Student: One arginine on a helix of this target, an actinomycete LLM class flavin-dependent oxidoreductase, meets both CDR1 and CDR3 of the starting nanobody.

The target sequence is: MTPGTVLDAVRAYREAFRPSEVLSEPYVLVSADVVVAADDETARRLASPYGRWVLSIRSGHGAIPFPSPDEAAAHRWTDQERELVADRVSTQFAGVPEAVAEKLGALRRATDADELLITTITHRHADRVRSYELLARAWEKQDW

The starting nanobody is: EVQLVESGGGLVQAGGSLRLSCVASGISVRVAILAWYRQPPGNERDWVATIGPKETDYADSVKGRFTVSRDNAKNTLYLQMNSLEPEDTATYYCWDKFPFIWGQGTLVTVSS

The two are predicted to dock like this:
Amino acid sequence: MTPGTVLDAVRAYREAFRPSEVLSEPYVLVSADVVVAADDETARRLASPYGRWVLSIRSGHGAIPFPSPDEAAAHRWTDQERELVADRVSTQFAGVPEAVAEKLGALRRATDADELLITTITHRHADRVRSYELLARAWEKQDW
Amino acid sequence: EVQLVESGGGLVQAGGSLRLSCVASGISVRVAILAWYRQPPGNERDWVATIGPKETDYADSVKGRFTVSRDNAKNTLYLQMNSLEPEDTATYYCWDKFPFIWGQGTLVTVSS
Repeated sequence: MTPGTVLDAVRAYREAFRPSEVLSEPYVLVSADVVVAADDETARRLASPYGRWVLSIRSGHGAIPFPSPDEAAAHRWTDQERELVADRVSTQFAGVPEAVAEKLGALRRATDADELLITTITHRHADRVRSYELLARAWEKQDW
Repeated sequence: EVQLVESGGGLVQAGGSLRLSCVASGISVRVAILAWYRQPPGNERDWVATIGPKETDYADSVKGRFTVSRDNAKNTLYLQMNSLEPEDTATYYCWDKFPFIWGQGTLVTVSS
């Protein structure tokens, strides 16, 4: 889902919202797929299999294990395949901690979200853990 | 195989303009998510601009001065650089988000 599409969805939800006993005001949760690393090149490399992984899900044969960057790079992409995954790939954030935190802050401000749900997937578990650790430190330093 | 070949770099005076080209093969630029990065001498690569099927985005440092575009018929990505400053001196790289490919780079030198 692209940033503009997210904004449209949030707007529609808020316009249709009806208060109830459980929830008196709208509550907006926005998810973001991120990969954080100590340097940009590492982050982009760790994130690079995302399109291939999404392709496996949307091709109807079940999700493959998240590939290594080298395994993903071996796939020859058709235009049809690129179009099939472009929405997810274009909305993934990858980079150094400060840059990703800034983009997430911008997303929160643009959507006026109450909560951001951060998801990270990488080939190696250690890289996933490190990504969350780095993001958390940068997020804490942001002026929200 | 996907290949990206940059050209158009050179020496230019501050305030000047250059247009960089990135000719792609093995991929259609129409549906690709492509970017420009730059590496100043002795520094790491910095993101400059990204173009996808629906959106473009720019680093704050180049916003208003640089424009990324593409020509689907020539399968080429462009970076129009205006109002160049000495700090824009760098090797400029074209990059494909998947399958994660870099071009060879083209050097831009901006003299004061």

What surrounds that arginine?

Tutor: It is the target's Arg82, with acidic Asp79 and Glu83 nearby, along with nonpolar Trp77, Val85 and Val89. The target's Arg44 lies against the binder's CDR3 and framework. Numbering is sequential along each chain, without an antibody scheme. Nothing here is measured: the structures are computed, and each edit's effect is inferred from how a model rates the interface.

Student: The first round is I27D+K97I. The binder's Ile27 rests on the target's Arg82, while Lys97 lies against Val89 and hydrogen-bonds to its backbone. What happens?

Tutor: The pair is predicted to impair binding severely, and the nanobody cannot be placed reliably. Isoleucine cannot donate that side-chain hydrogen bond, and aspartate offers less nonpolar surface, so either could be responsible.

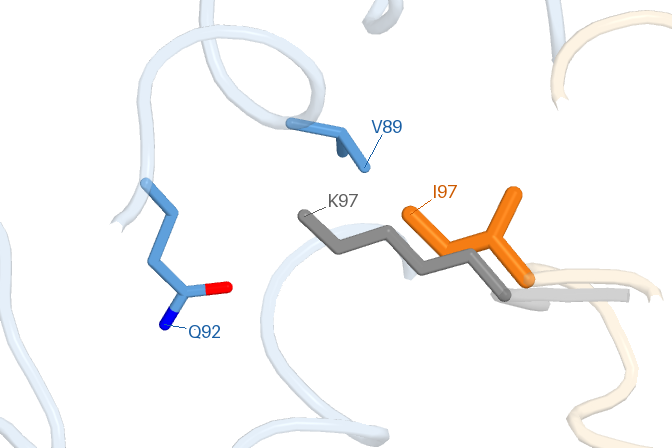
K97I is laid onto the earlier pose near the target's Val89 and Gln92, with the old side chain gray, the new one orange and target residues blue. The close-ups each come from a single predicted structure, whose polar contacts are dashed; the text counts only contacts that most of the models share.

Student: What about K54L+K97Q? Lys54 in CDR2 has no consistent partner, and Lys97 still holds the target's Val89.

Tutor: Predicted binding is about unchanged, so the incumbent, our best design so far, stays. Leu54 grazes the target's Thr2 and Ser90, and Gln97 only brushes Ala47, Ser48 and Val89. The lysine's hydrogen bond appears dispensable, at least in this pairing.

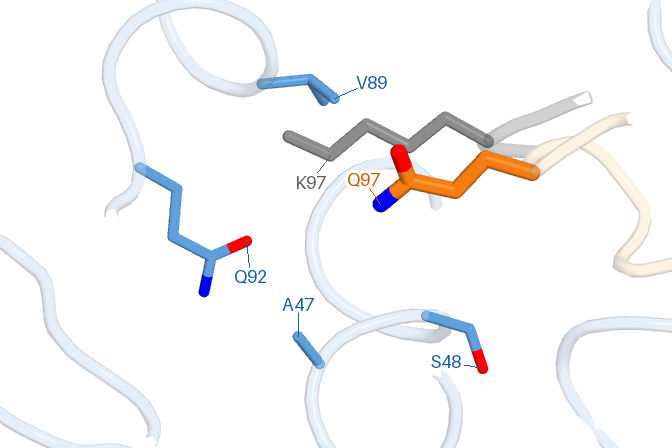
K97Q is shown with the target's Ala47, Ser48, Val89 and Gln92.

Student: Next comes R30Y+E55Q+D96E. Arg30 forms salt bridges with the target's Asp79 and Glu83, Glu55 skims Thr2 and Pro3, and Asp96 pairs with Arg82.

Tutor: That brings a large predicted loss, with no trustworthy pose. Tyrosine gives up the charge facing the acidic patch, and the longer glutamate may fit Arg82 poorly, but the edits cannot be separated.

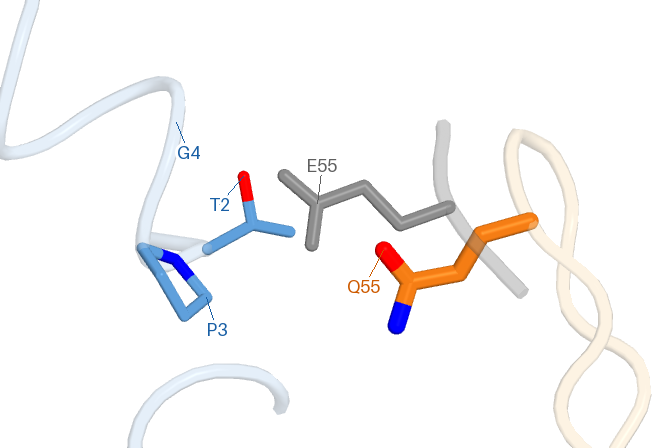
E55Q is shown beside the target's Thr2, Pro3 and Gly4.

Student: And A32W+K97M+F100Y? Ala32 hardly reaches the target's Arg82, Lys97 bonds to Val89, and Phe100 lies across Arg44, Arg45 and Ser48.

Tutor: This is expected to be a much weaker binder, again without a settled position on the target. Tryptophan might crowd the space beside Arg82, although no contacts are available to support that guess.

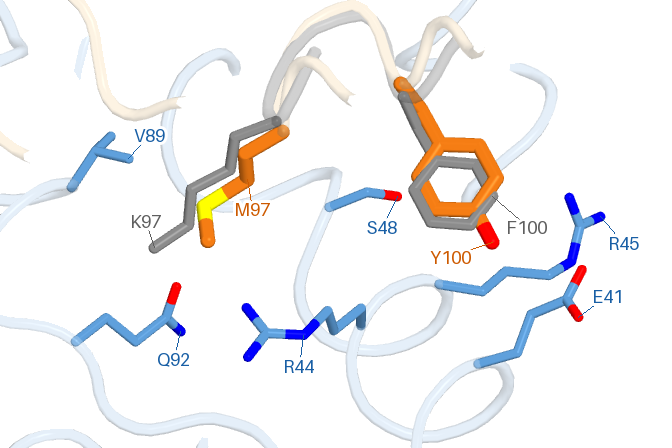
F100Y and K97M appear with the target's Glu41, Arg44, Arg45, Ser48, Val89 and Gln92.

Student: How does P99E fare? Pro99 in CDR3 makes only glancing contact with the target's Ala73, Trp77 and Arg82.

Tutor: It is predicted to improve binding greatly and joins the incumbent. Glu99 forms salt bridges with the target's Arg76 and Arg82 and hydrogen-bonds to the backbone of Trp77. The binder's Phe98 also switches its backbone hydrogen bond from Arg82 to Trp77. An acid probably suits this spot between arginines, and removing proline may let the loop adjust.

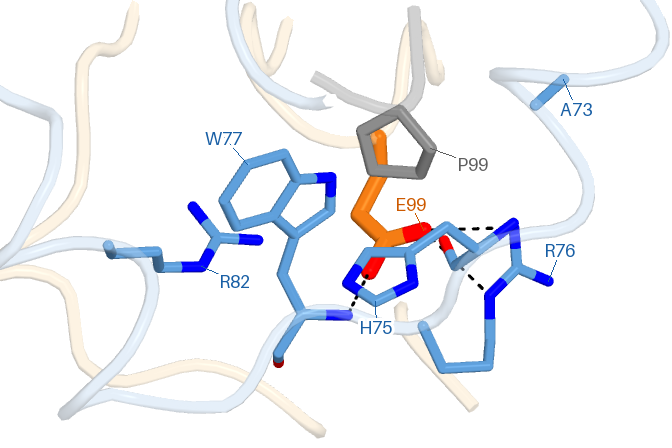
P99E is shown among the target's Ala73, His75, Arg76, Trp77 and Arg82.

Student: Then G52Y+F98L. Gly52 has no regular contact, whereas Phe98 nestles among the target's Trp77, Arg82, Val85 and Val89.

Tutor: The modelled interaction gets stronger, and both edits are carried forward. Tyr52 reaches the target's Ser90, which the binder's Ile33 no longer touches. Leu98 keeps the phenylalanine's partners and backbone bond, so this nonpolar patch apparently needs no ring. Either edit could supply the gain.

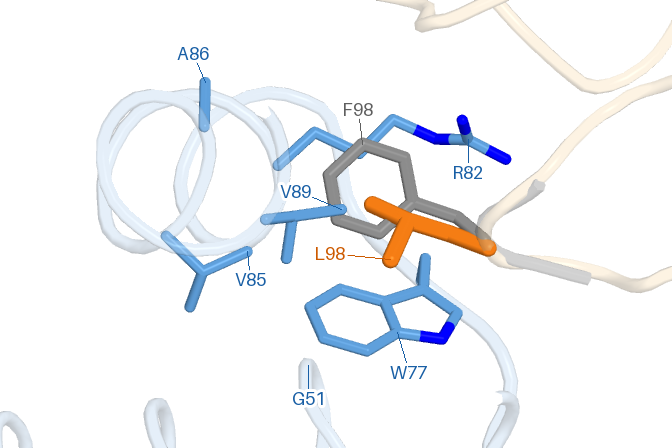
F98L is shown with the target's Gly51, Trp77, Arg82, Val85, Ala86 and Val89.

Student: What does F100N do, given that Phe100 covers the target's Arg44, Arg45 and Ser48?

Tutor: It makes little difference to predicted binding and is not kept. Asn100 touches only Arg44, and the binder's hydrogen bonds to Trp77 disappear. Meanwhile Ile33 regains the target's Ser90 and Lys97 bonds to the backbone of Gln92, which may compensate.

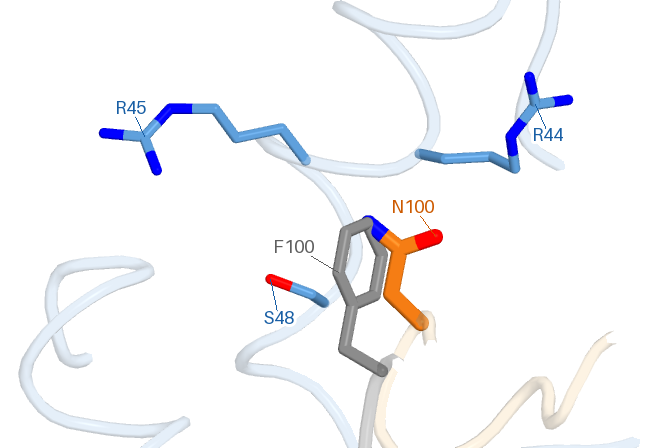
F100N is shown against the target's Arg44, Arg45 and Ser48.

Student: Now Y52I+P53A in CDR2. Tyr52 leans on the target's Ser90, and Pro53 just brushes Ala86 and Ser90.

Tutor: Together they are predicted to destabilize the complex sharply. Ile52 still meets Ser90, while Ala53 has no lasting contact. Such small contact changes hardly explain the drop; perhaps the proline helps shape the loop.

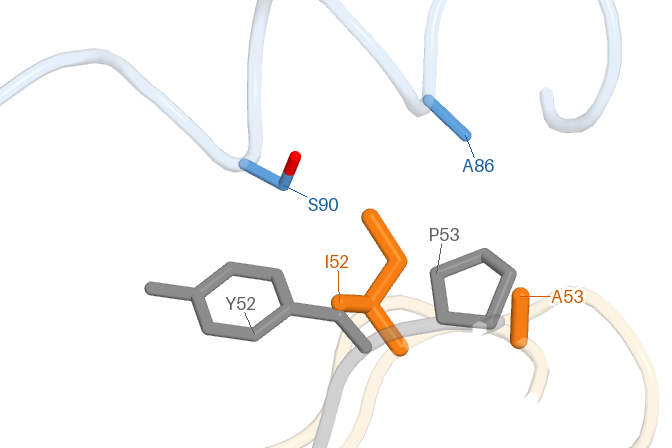
Y52I and P53A appear beside the target's Ala86 and Ser90.

Student: Consider S28K+I33V+F100N. Ser28 grazes the target's Asp79, Ile33 sits on Val89, and Phe100 spans Arg44, Arg45 and Ser48.

Tutor: The result is a predicted loss. Lys28 lies against Asp79 with a backbone hydrogen bond but no salt bridge, Val33 scarcely reaches Arg82 and Val89, and Asn100 has no stable partner. Since F100N alone changes little, the shorter side chain at 33 is a plausible suspect, though it is not isolated.

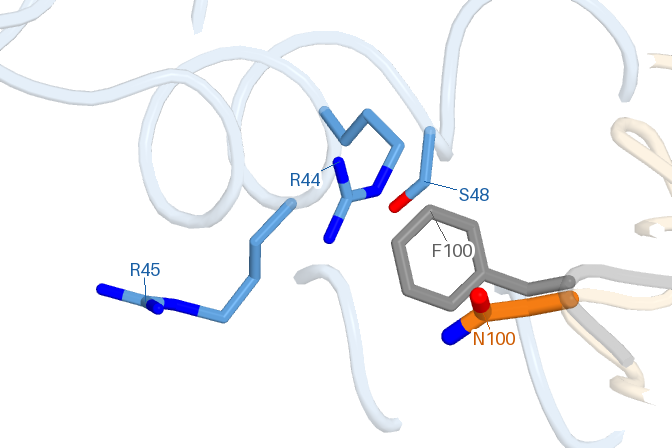
F100N is shown near the target's Arg44, Arg45 and Ser48.

Student: What of L98A+E99T? Leu98 fills the target's patch of Trp77, Arg82, Val85 and Val89, while Glu99 pairs with Arg82 and bonds to Trp77.

Tutor: The variant is expected to be a weaker binder. Ala98 only skims Ser48, Arg82 and Val89, and Thr99 only skims Trp77 and Arg82. Nonpolar bulk and a salt bridge vanish together, and new contacts from the binder's Ile33 and Tyr52 apparently cannot replace them.

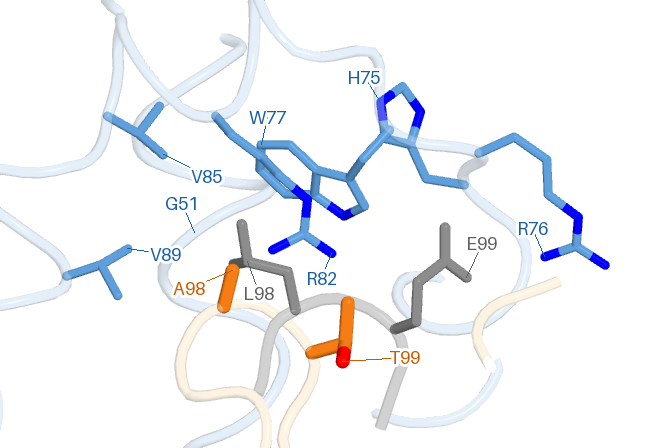
L98A and E99T are shown with the target's Gly51, His75, Arg76, Trp77, Arg82, Val85 and Val89.

Student: And W95Y, where Trp95 in CDR3 rests against the target's Arg44?

Tutor: The modelled interaction weakens. Tyr95 still touches Arg44, but the binder's Tyr37 and Phe100 lose it, and Lys97 loses its hydrogen bond to Val89. In these surroundings, the smaller ring may leave the group around Arg44 less well arranged.

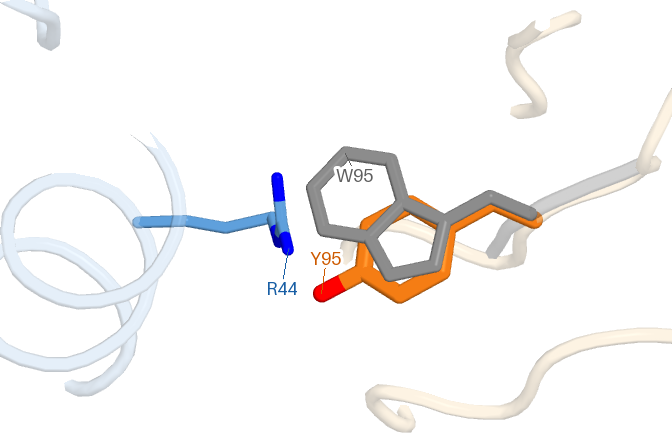
W95Y is shown next to the target's Arg44.

Student: How about Y52L? The tyrosine's partner is the target's Ser90.

Tutor: It is predicted to impair binding. Leu52 touches Ser90 too, so the contacts don't explain the difference. With isoleucine also appearing in a losing variant, I infer that tyrosine's broad ring or hydroxyl may suit this polar spot better than an aliphatic chain.

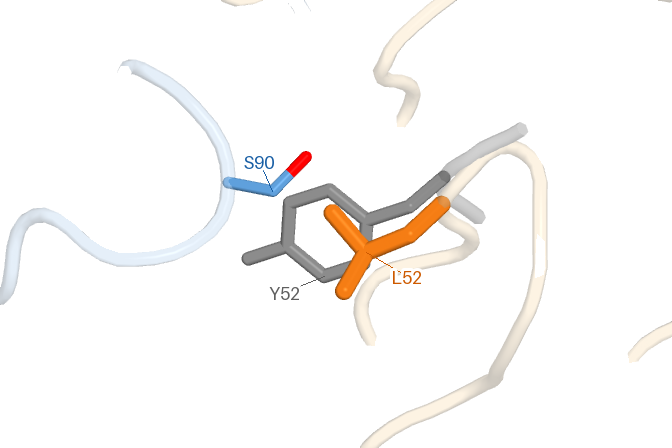
Y52L is shown beside the target's Ser90.

Student: Take P53L+L98K+E99L. Pro53 lightly touches the target's Ala86 and Ser90, Leu98 occupies the nonpolar patch, and Glu99 engages Trp77 and Arg82.

Tutor: Predicted binding falls steeply, and no dependable pose emerges. The edits put a positive charge where a nonpolar residue fits and remove the acid facing Arg82. Both look unfavorable, and the proline change may contribute.

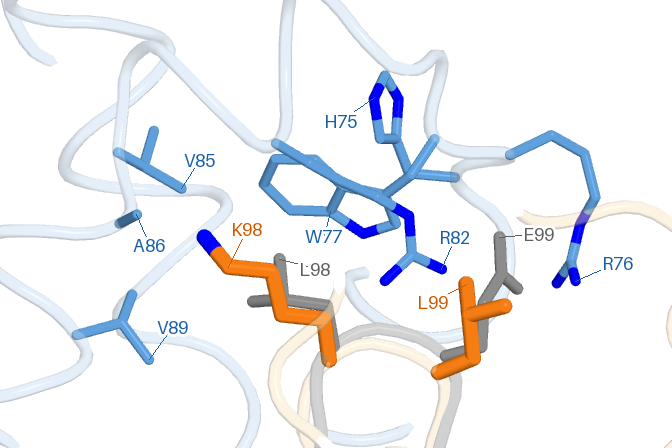
L98K and E99L are laid onto the earlier pose with the target's His75, Arg76, Trp77, Arg82, Val85, Ala86 and Val89.

Student: What happens with A32Y+F100D? Ala32 is at the fringe of the target's Arg82, and Phe100 lies over Arg44, Arg45 and Ser48.

Tutor: They are predicted to destabilize the complex. Tyr32 presses against Arg82 and Asp100 forms a salt bridge with Arg44, yet the binder's Leu98 and Glu99 lose their hydrogen bonds to Trp77. The attractive new contacts may come at the price of shifting CDR3.

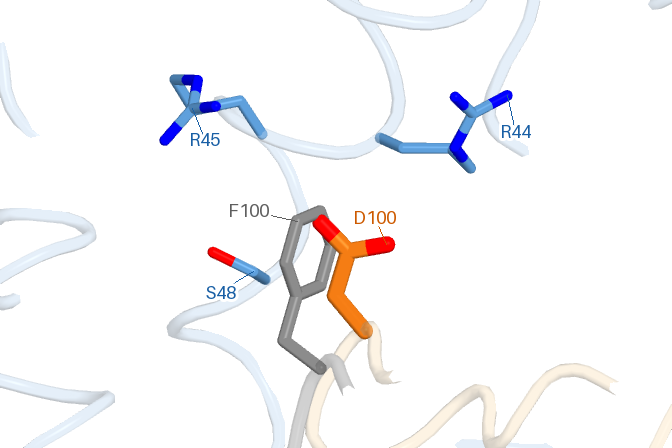
F100D is shown with the target's Arg44, Arg45 and Ser48.

Student: And L98K by itself, replacing the leucine among the target's Trp77, Arg82, Val85 and Val89?

Tutor: That is a large predicted loss, leaving the binder's placement uncertain. This edit alone could therefore account for the earlier triple containing it. Lysine probably pays heavily for bringing its charge onto a nonpolar surface beside an arginine.

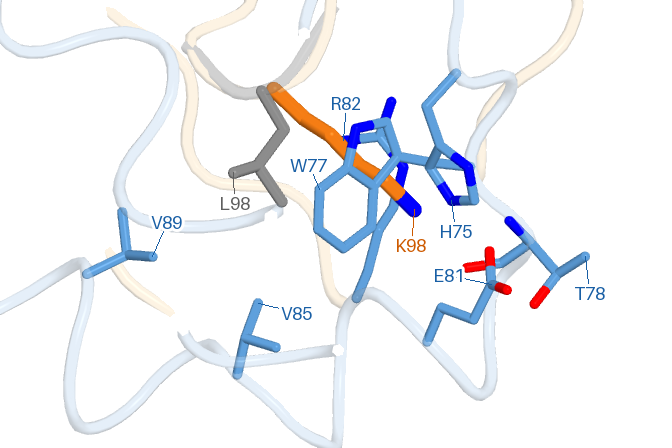
L98K is laid onto the earlier pose near the target's His75, Trp77, Thr78, Glu81, Arg82, Val85 and Val89.

Student: What about A32Y alone, at the alanine that just reaches the target's Arg82?

Tutor: The modelled interaction gets much weaker, a larger drop than with F100D alongside. Tyr32 does lie against Arg82, and the contacts reveal no cause. Every variant with a large ring here fares poorly, which suggests there is little room.

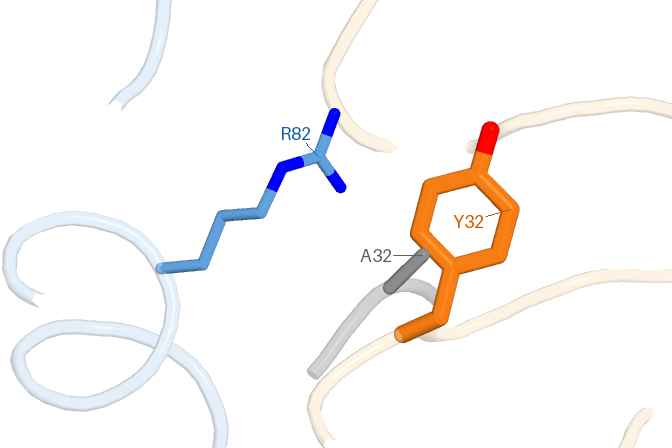
A32Y is shown against the target's Arg82.

Student: Next is V31R+W95Q. Val31 touches the target's Asp79, Arg82 and Glu83, and Trp95 rests on Arg44.

Tutor: Expect a far weaker binder. Arg31 pairs with Glu83, but the binder's Arg30 loses that same partner, so the bridge merely changes hands. Gln95 makes no steady contact, and Phe100 slips from Arg44 and Arg45 toward Ala72 and Ala73. Losing the ring at 95 may matter, though neither edit is isolated.

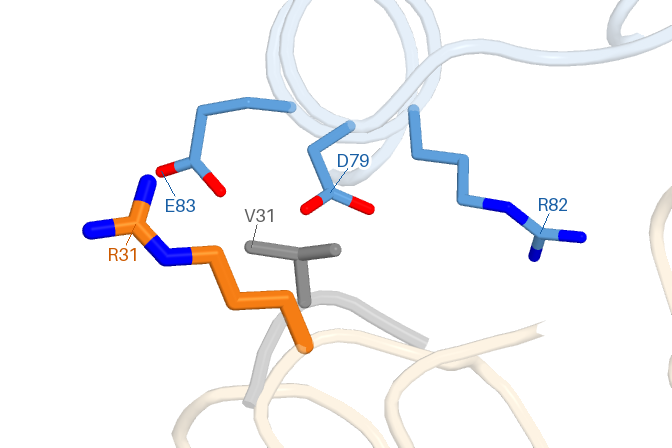
V31R is shown with the target's Asp79, Arg82 and Glu83.

Student: And S28K+W95Y+F100N? Ser28 brushes the target's Asp79, Trp95 sits on Arg44, and Phe100 covers Arg44, Arg45 and Ser48.

Tutor: The combination is predicted to improve binding and becomes the incumbent. Lys28 now forms a salt bridge with Asp79, Tyr95 both touches and hydrogen-bonds to Arg44, and Asn100 moves to Ala73. In the framework, the binder's Arg45 pairs with the target's Glu41 and Trp47 makes a backbone hydrogen bond to Asp40. These seem to outweigh the binder's Asp46 approaching Asp40, and the loss of Lys97's bond and Leu98's contact with Val89. Alone, W95Y is a predicted loss and F100N roughly neutral, so their effects probably depend on their neighbors; no single edit earns the credit.

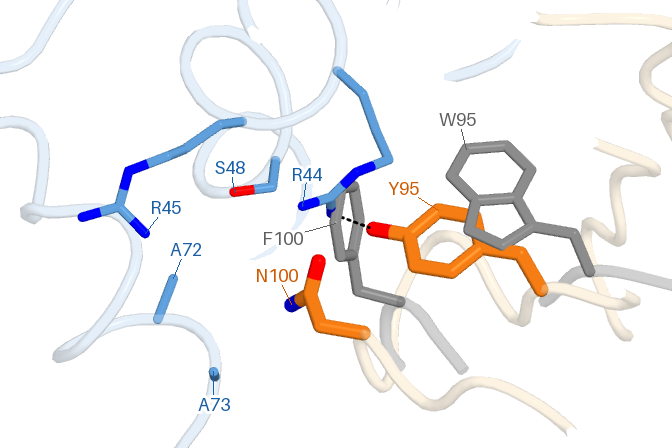
F100N and W95Y appear with the target's Arg44, Arg45, Ser48, Ala72 and Ala73.

Student: Which design is best overall?

Tutor: That one, carrying S28K+G52Y+W95Y+F98L+P99E+F100N. Its interface is confidently modelled, and it is expected to be a much stronger binder than the start.

Its sequence is: EVQLVESGGGLVQAGGSLRLSCVASGIKVRVAILAWYRQPPGNERDWVATIYPKETDYADSVKGRFTVSRDNAKNTLYLQMNSLEPEDTATYYCYDKLENIWGQGTLVTVSS

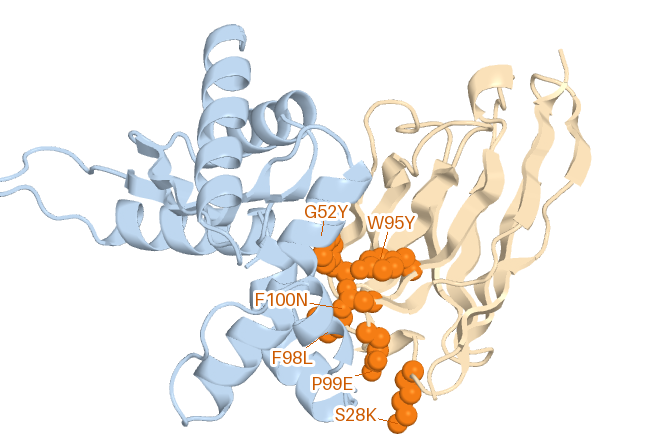
The whole final complex shows the target in pale blue and the binder in pale orange, with side chains that differ from the start as orange spheres.

Student: So what does this target want from a binder?

Tutor: The predictions favor a CDR3 built around the target's Arg82. The clearest case is glutamate at binder position 99, reaching Arg76, Arg82 and the Trp77 backbone. Beside it they favor a sizeable nonpolar residue at 98, against Trp77 and Val85, with Asp96 retained as another partner for Arg82.

Around that core, they favor an aromatic residue at 95 against the target's Arg44, tyrosine at 52 against Ser90, and Ile33 on Val89. Positive side chains at 28 and 30 complement Asp79 and Glu83, though that evidence comes only from combined edits. Position 100 can accept a small polar residue.

They disfavor lysine at 98, large rings at 32, aliphatic replacements for Tyr52, and trimming 98 and 99 together. A new salt bridge does not guarantee a predicted gain, especially when existing contacts are lost as it forms.